# Side-chain replacements in a minibinder against the UvrC GIY-YIG domain

The target was the GIY-YIG domain of UvrABC system protein C from *Staphylococcus epidermidis*.

Target sequence: LEPGCYLMKDRNDQVIYVGKAKRLRNRLRSYFTGAHDAKTTRLVGEIRNFEFIVTSSETESLLLELNLIKQYQPRYNI

Starting binder sequence: MSKEARRLQREIDKKAKQFDEAWDEAPRLAKEDAKEQKEEAGGAPRYLVRVSAETIRVFQRILRLFRELRRLIRELAAQ

All structures were computed rather than measured, so every effect on binding is a prediction.

## 1. P27→E/L69→I

With P27→E/L69→I, the binder ranked far better than the starting sequence and became the baseline for the next comparisons. In its first helix, P27 had grazed target L1 and Y6, whereas E27 lightly touched L1, A21 and R25. In the second helix, I69 kept the leucine's contact with target F32. Removing a proline may have regularised the first helix, and glutamate suits a nearby arginine, but neither replacement was tested alone.

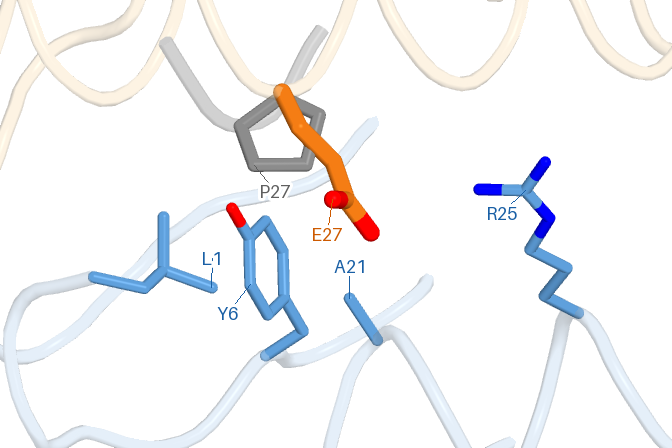
P27→E near target L1, Y6, A21 and R25, with the old side chain in gray, the new in orange and target residues in blue. These views use one predicted model apiece and draw its polar contacts as dashes; only those that persist from model to model count as bonds in the text.

## 2. T55→M

The modelled interface deteriorated sharply with T55→M, which was discarded. The second-helix threonine had only brushed target F50, and methionine merely skimmed Y6 and F50. Elsewhere, binder W23 shifted from target L28 to Y6, and binder R46 lost target I53 and T55. The longer side chain may have disturbed the fit without finding useful packing.

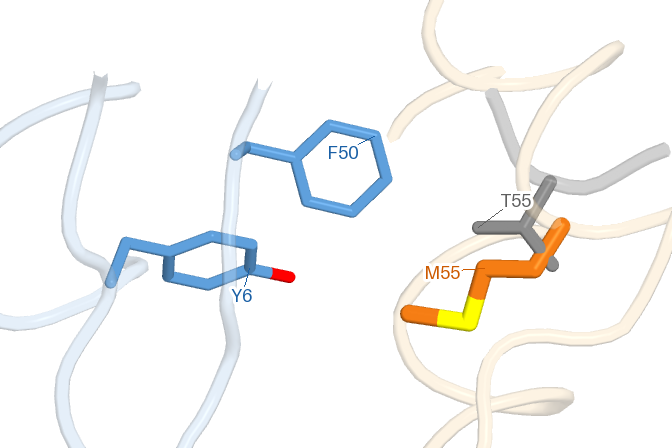
T55→M beside target Y6 and F50.

## 3. V51→Y/L63→F

The design carrying V51→Y/L63→F ranked far worse, leaving the baseline unchanged. Loop residue V51 had rested on target F50; tyrosine added F52 and a hydrogen bond to Y6. Binder F63 kept target V44 and I47 and reached L28, but its neighbours F59 and F66 lost target M8 and T40, respectively. Either ring may have crowded the interface despite adding contacts.

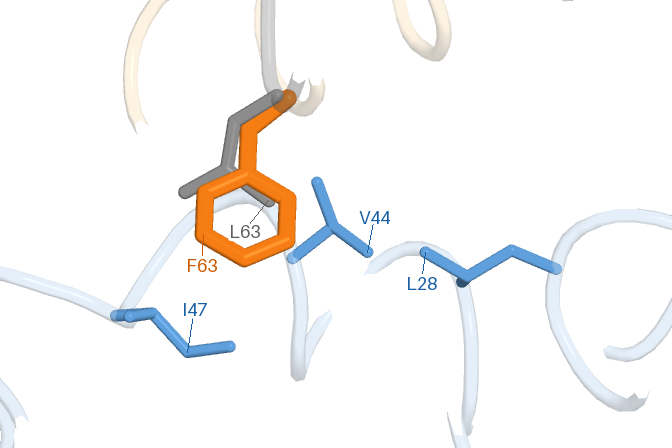
L63→F among target L28, V44 and I47.

## 4. D20→I/V49→L

D20→I/V49→L was expected to give a much weaker binder and was not retained. Isoleucine still touched target R29 but gave up the aspartate's salt bridges to R25 and R29 and its backbone hydrogen bond to R25. On the binder's strand, L49 preserved the valine's backbone pairing and packing with target F52. The lost polar contacts offered one explanation, although a cost from the larger leucine could not be excluded.

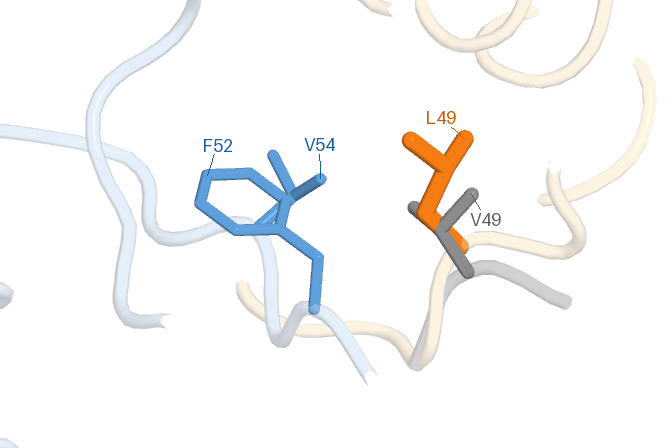
V49→L alongside target F52 and V54.

## 5. F19→L

F19→L ranked worse, so phenylalanine stayed. From the first helix, its ring had spanned target L28, R29 and F32, whereas leucine reached only F32. Hydrophobicity alone was apparently insufficient here without the breadth of the aromatic ring.

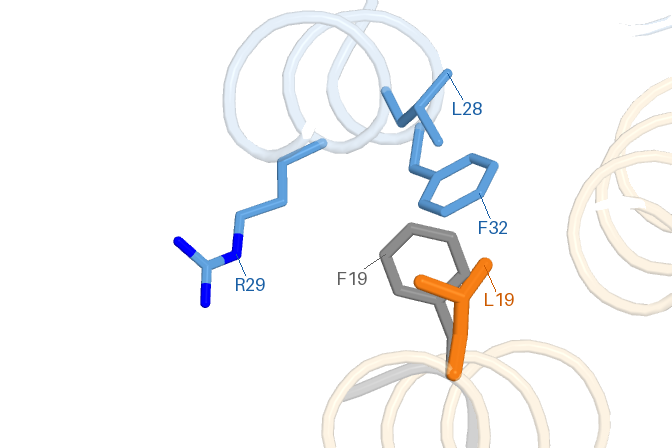
F19→L facing target L28, R29 and F32.

## 6. A34→H/L63→V

The pair A34→H/L63→V was expected to hurt and was set aside. Histidine settled against target E2 and V54, which alanine had scarcely reached. Binder V63 held target V44 but lost I47. Together with design 3, this suggested that leucine was well sized for position 63, though both comparisons included a second replacement.

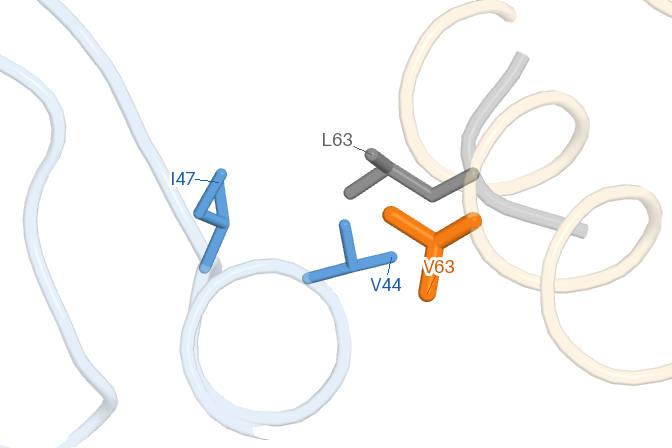
L63→V next to target V44 and I47.

## 7. W23→I/R70→D

After W23→I/R70→D, the modelled interface deteriorated greatly, and the baseline stood. Tryptophan had covered target L24, R25 and L28; isoleucine met only R25, and binder D20 lost its backbone hydrogen bond to that residue. Like the arginine, binder D70 hydrogen-bonded to target Y31, but it no longer reached T41. Both side chains covered less of the target, and this design alone could not apportion the cost.

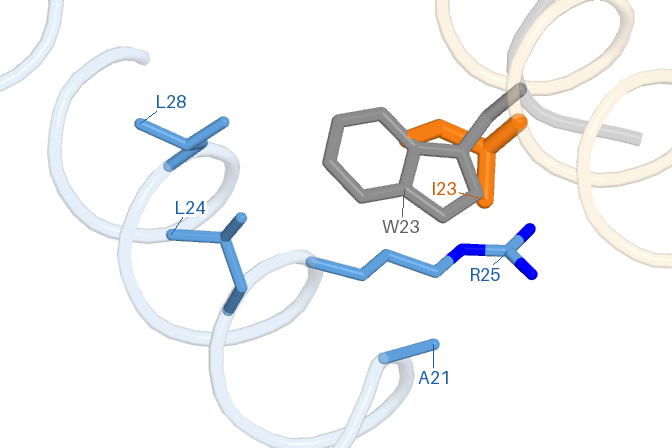
W23→I with target A21, L24, R25 and L28.

## 8. D20→A/R46→I

A weaker binder was expected from D20→A/R46→I, and neither replacement was kept. Alanine preserved the backbone hydrogen bond to target R25 but could not form salt bridges with R25 or R29. In the binder's loop, R46 had lain against target I53, T55 and L64, while isoleucine touched only T55. Lost charge pairing, shorter reach or both could have been responsible.

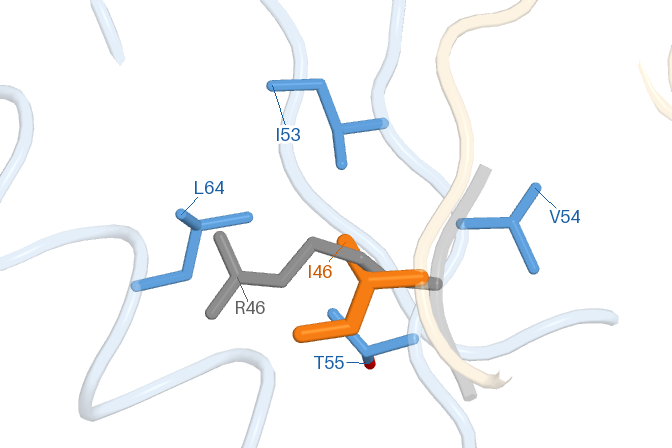
R46→I near target I53, V54, T55 and L64.

## 9. I56→W

The modelled interface improved with I56→W, which entered the baseline. Isoleucine had contacted only target F50, whereas tryptophan extended from the second helix across I47, R48, N49 and F50. Binder A30, A34 and V51 also gained packing against target F52. The broad indole probably suited this stretch because it could cover several adjacent residues at once.

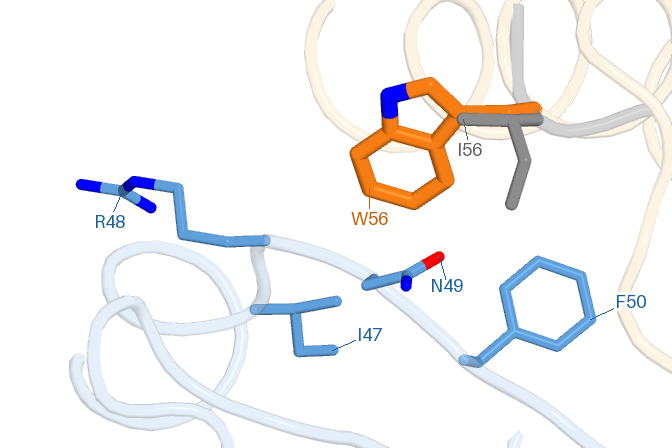
I56→W against target I47, R48, N49 and F50.

## 10. V51→P/R70→D

V51→P/R70→D ranked slightly better, and both replacements were carried forward. Proline kept target F50 but lost F52, while aspartate again held target Y31 and gave up T41. These contacts did not explain the gain, although proline may have stiffened the binder's loop. The tolerance of D70 here pointed to W23→I as the likelier liability in design 7.

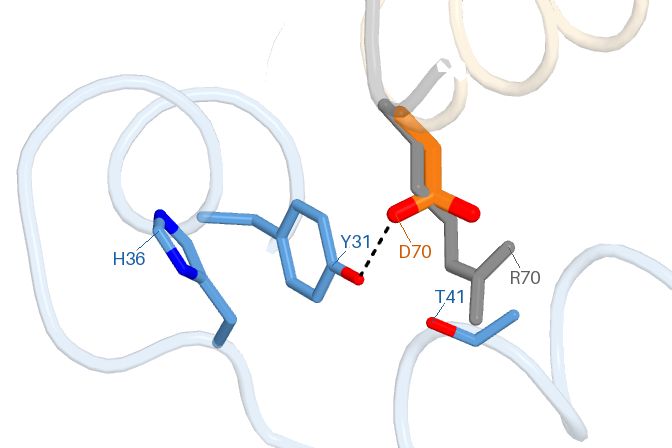
R70→D beside target Y31, H36 and T41.

## 11. A16→I/A30→L

Together, A16→I/A30→L were expected to help slightly, and they joined the baseline. Both enlarged hydrophobic side chains on the binder's first helix. I16 remained on target F32, while L30 extended the alanine's contact with target F52 to L1, Y6 and F50. Binder D20 lost its salt bridge to target R25. Greater burial may have helped, but this comparison could not show which position mattered.

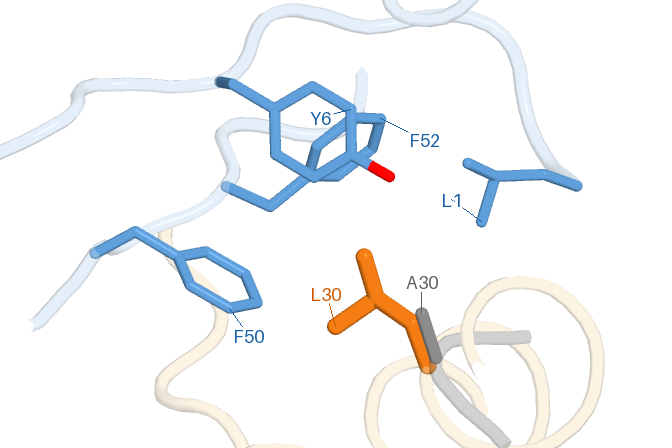
A30→L among target L1, Y6, F50 and F52.

## 12. R10→K/W56→L

With R10→K/W56→L the ranking hardly moved, and the baseline was retained. Neither residue at binder position 10 had a lasting target contact. Leucine at 56 kept target N49 and F50 but relinquished I47 and R48, so the tryptophan's full reach appeared dispensable in this background.

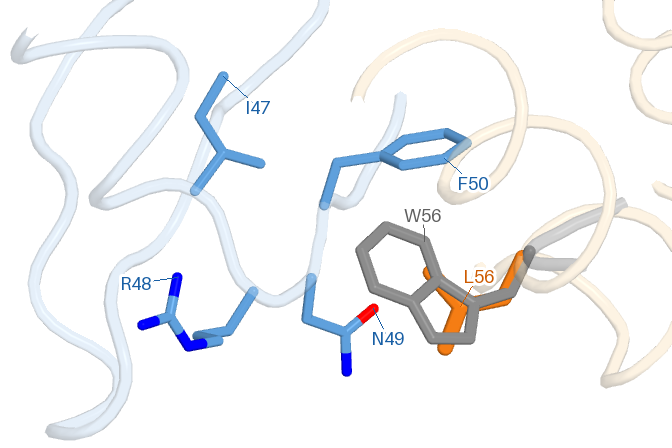
W56→L facing target I47, R48, N49 and F50.

## 13. L48→M/I73→N

L48→M/I73→N was expected neither to help nor to hurt and was not adopted. On the binder's strand, methionine lay against target E51 and I53 as leucine had. Binder N73 exchanged packing on target F32 and H36 for a hydrogen bond to the F32 backbone, possibly an even trade.

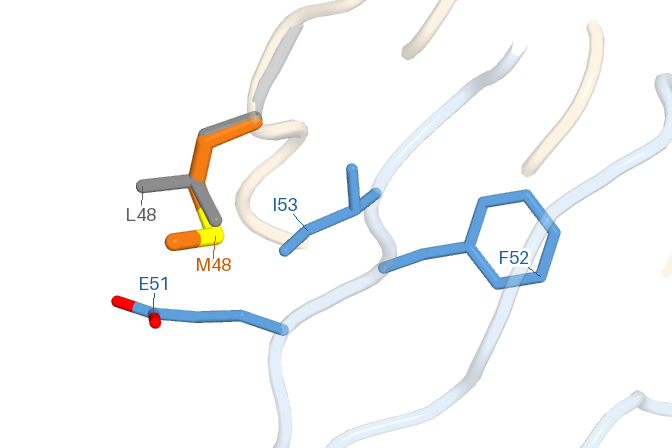
L48→M alongside target E51, F52 and I53.

## 14. P51→Y

P51→Y made the modelled interface deteriorate, so proline remained. Tyrosine kept the packing on target F50 and added hydrogen bonds to N49 and the F50 backbone. However, binder L30, L48 and R50 lost packing against target F50, I53 and E51, respectively. As may have happened in design 3, a bulky ring in this loop seemed to gain contacts at the expense of the wider fit.

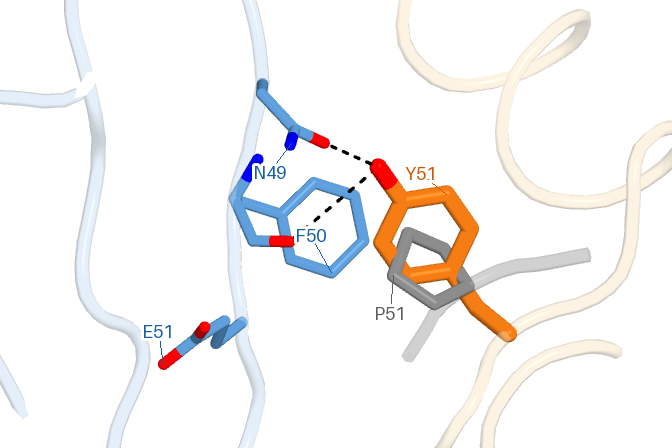
P51→Y near target N49, F50 and E51.

## 15. D20→W/R67→L

The design with D20→W/R67→L ranked about level with the baseline and did not displace it. Tryptophan replaced the aspartate's polar contacts with packing across target R25, L28, R29 and F32. Binder L67 rested on target V44, which arginine had only grazed. Added packing may have offset the lost charge, a compensation that the smaller isoleucine and alanine at position 20 could less readily offer.

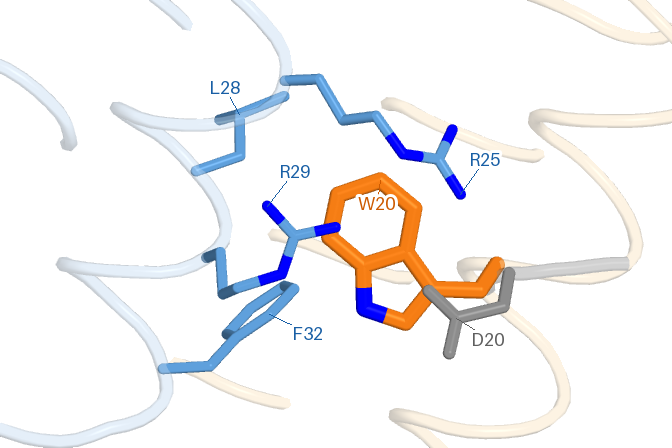
D20→W with target R25, L28, R29 and F32.

## 16. L30→A/P45→K

Predicted binding was essentially unchanged by L30→A/P45→K, and the pair was not kept. Alanine retained target F52 but lost L1, Y6 and F50. In the binder's loop, K45 preserved the proline's hydrogen bond to target S56, a backbone interaction that need not depend on the side chain.

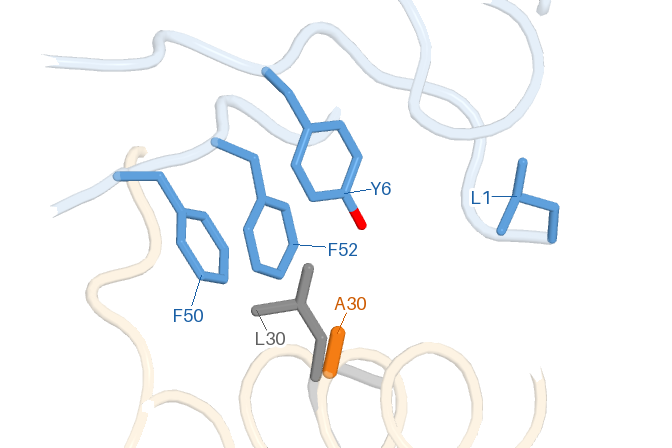
L30→A beside target L1, Y6, F50 and F52.

## 17. W23→Y/L48→Y

W23→Y/L48→Y ranked about the same as the baseline, which stayed in place. Binder Y48 maintained the leucine's contacts with target E51 and I53. Binder Y23 kept target R25 but lost L24 and L28, just as isoleucine had in design 7. These contacts therefore did not explain the different outcomes; a flat aromatic face may lie against the arginine better than a branched side chain does.

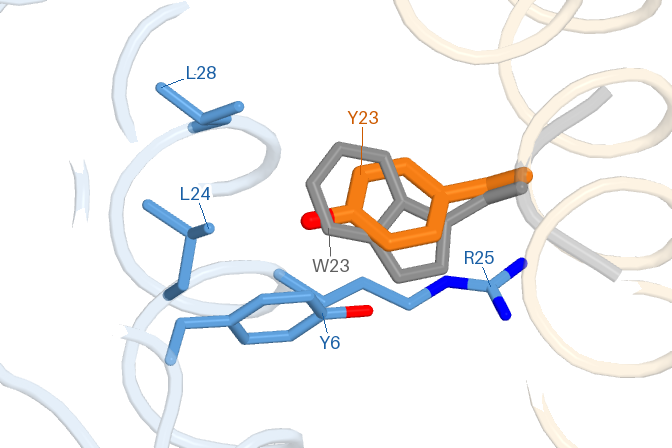
W23→Y near target Y6, L24, R25 and L28.

## 18. L30→A

On its own, L30→A was expected to make little difference, and leucine was retained. Alanine again touched only target F52, while binder D20 regained its salt bridge to target R25. The leucine's wider packing thus seemed to add little overall, hinting that I16 contributed to the slight gain in design 11.

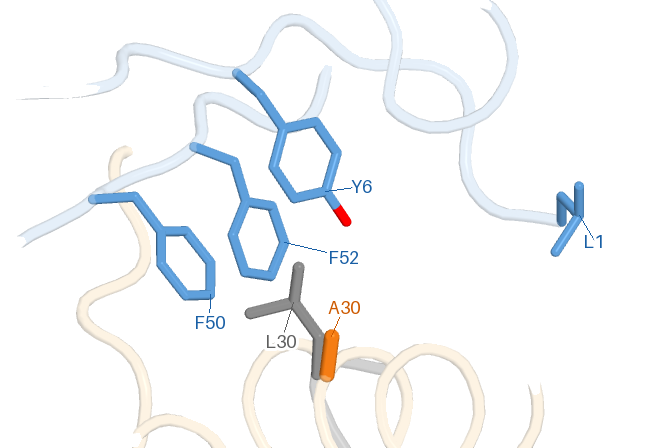
L30→A facing target L1, Y6, F50 and F52.

## The final design and what the predictions favored

The best design overall was design 11, which carried A16→I/P27→E/A30→L/V51→P/I56→W/L69→I/R70→D. It ranked far better than the starting binder, and its interface was predicted with confidence.

Final binder sequence: MSKEARRLQREIDKKIKQFDEAWDEAERLLKEDAKEQKEEAGGAPRYLVRPSAETWRVFQRILRLFREIDRLIRELAAQ

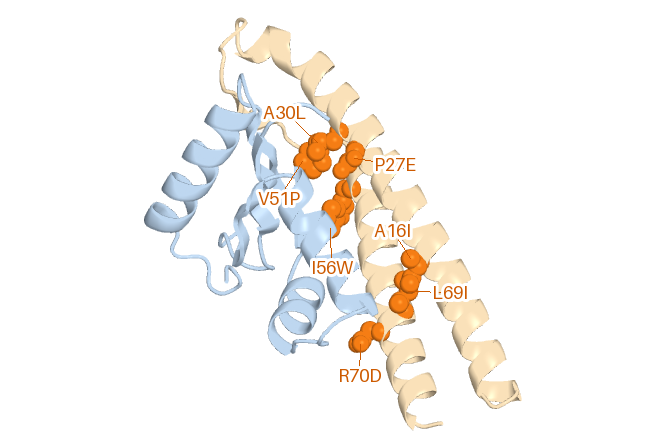
The final complex, with the target in pale blue, the binder in pale orange and side chains that differ from the start as orange spheres.

On the binder's first helix, the predictions favored aromatic side chains at 19 and 23, facing the target's L24–F32 stretch. Acidic D20, D24 and E27 paired with target R25 or R29, although tryptophan was tolerated at 20. Binder I16, F19, F66, I69 and I73 formed a hydrophobic cluster around target F32.

On the second helix, the predictions favored tryptophan over isoleucine at 56, beside target F50, with leucine an apparent alternative. Leucine also appeared to suit position 63, against target V44 and I47. Binder residues 45, 47 and 49 paired through their backbones with target S56, V54 and F52, and a compact residue was preferred at 51. Binder positions 30, 45, 48 and 73 accepted varied side chains.

The predictions argued against leucine at binder position 19, tyrosine at 51 and methionine at 55. Less certainly, because the evidence came from paired replacements, they also disfavored proline at 27, isoleucine at 23 or 46, alanine or isoleucine at 20, leucine at 49, and phenylalanine or valine at 63.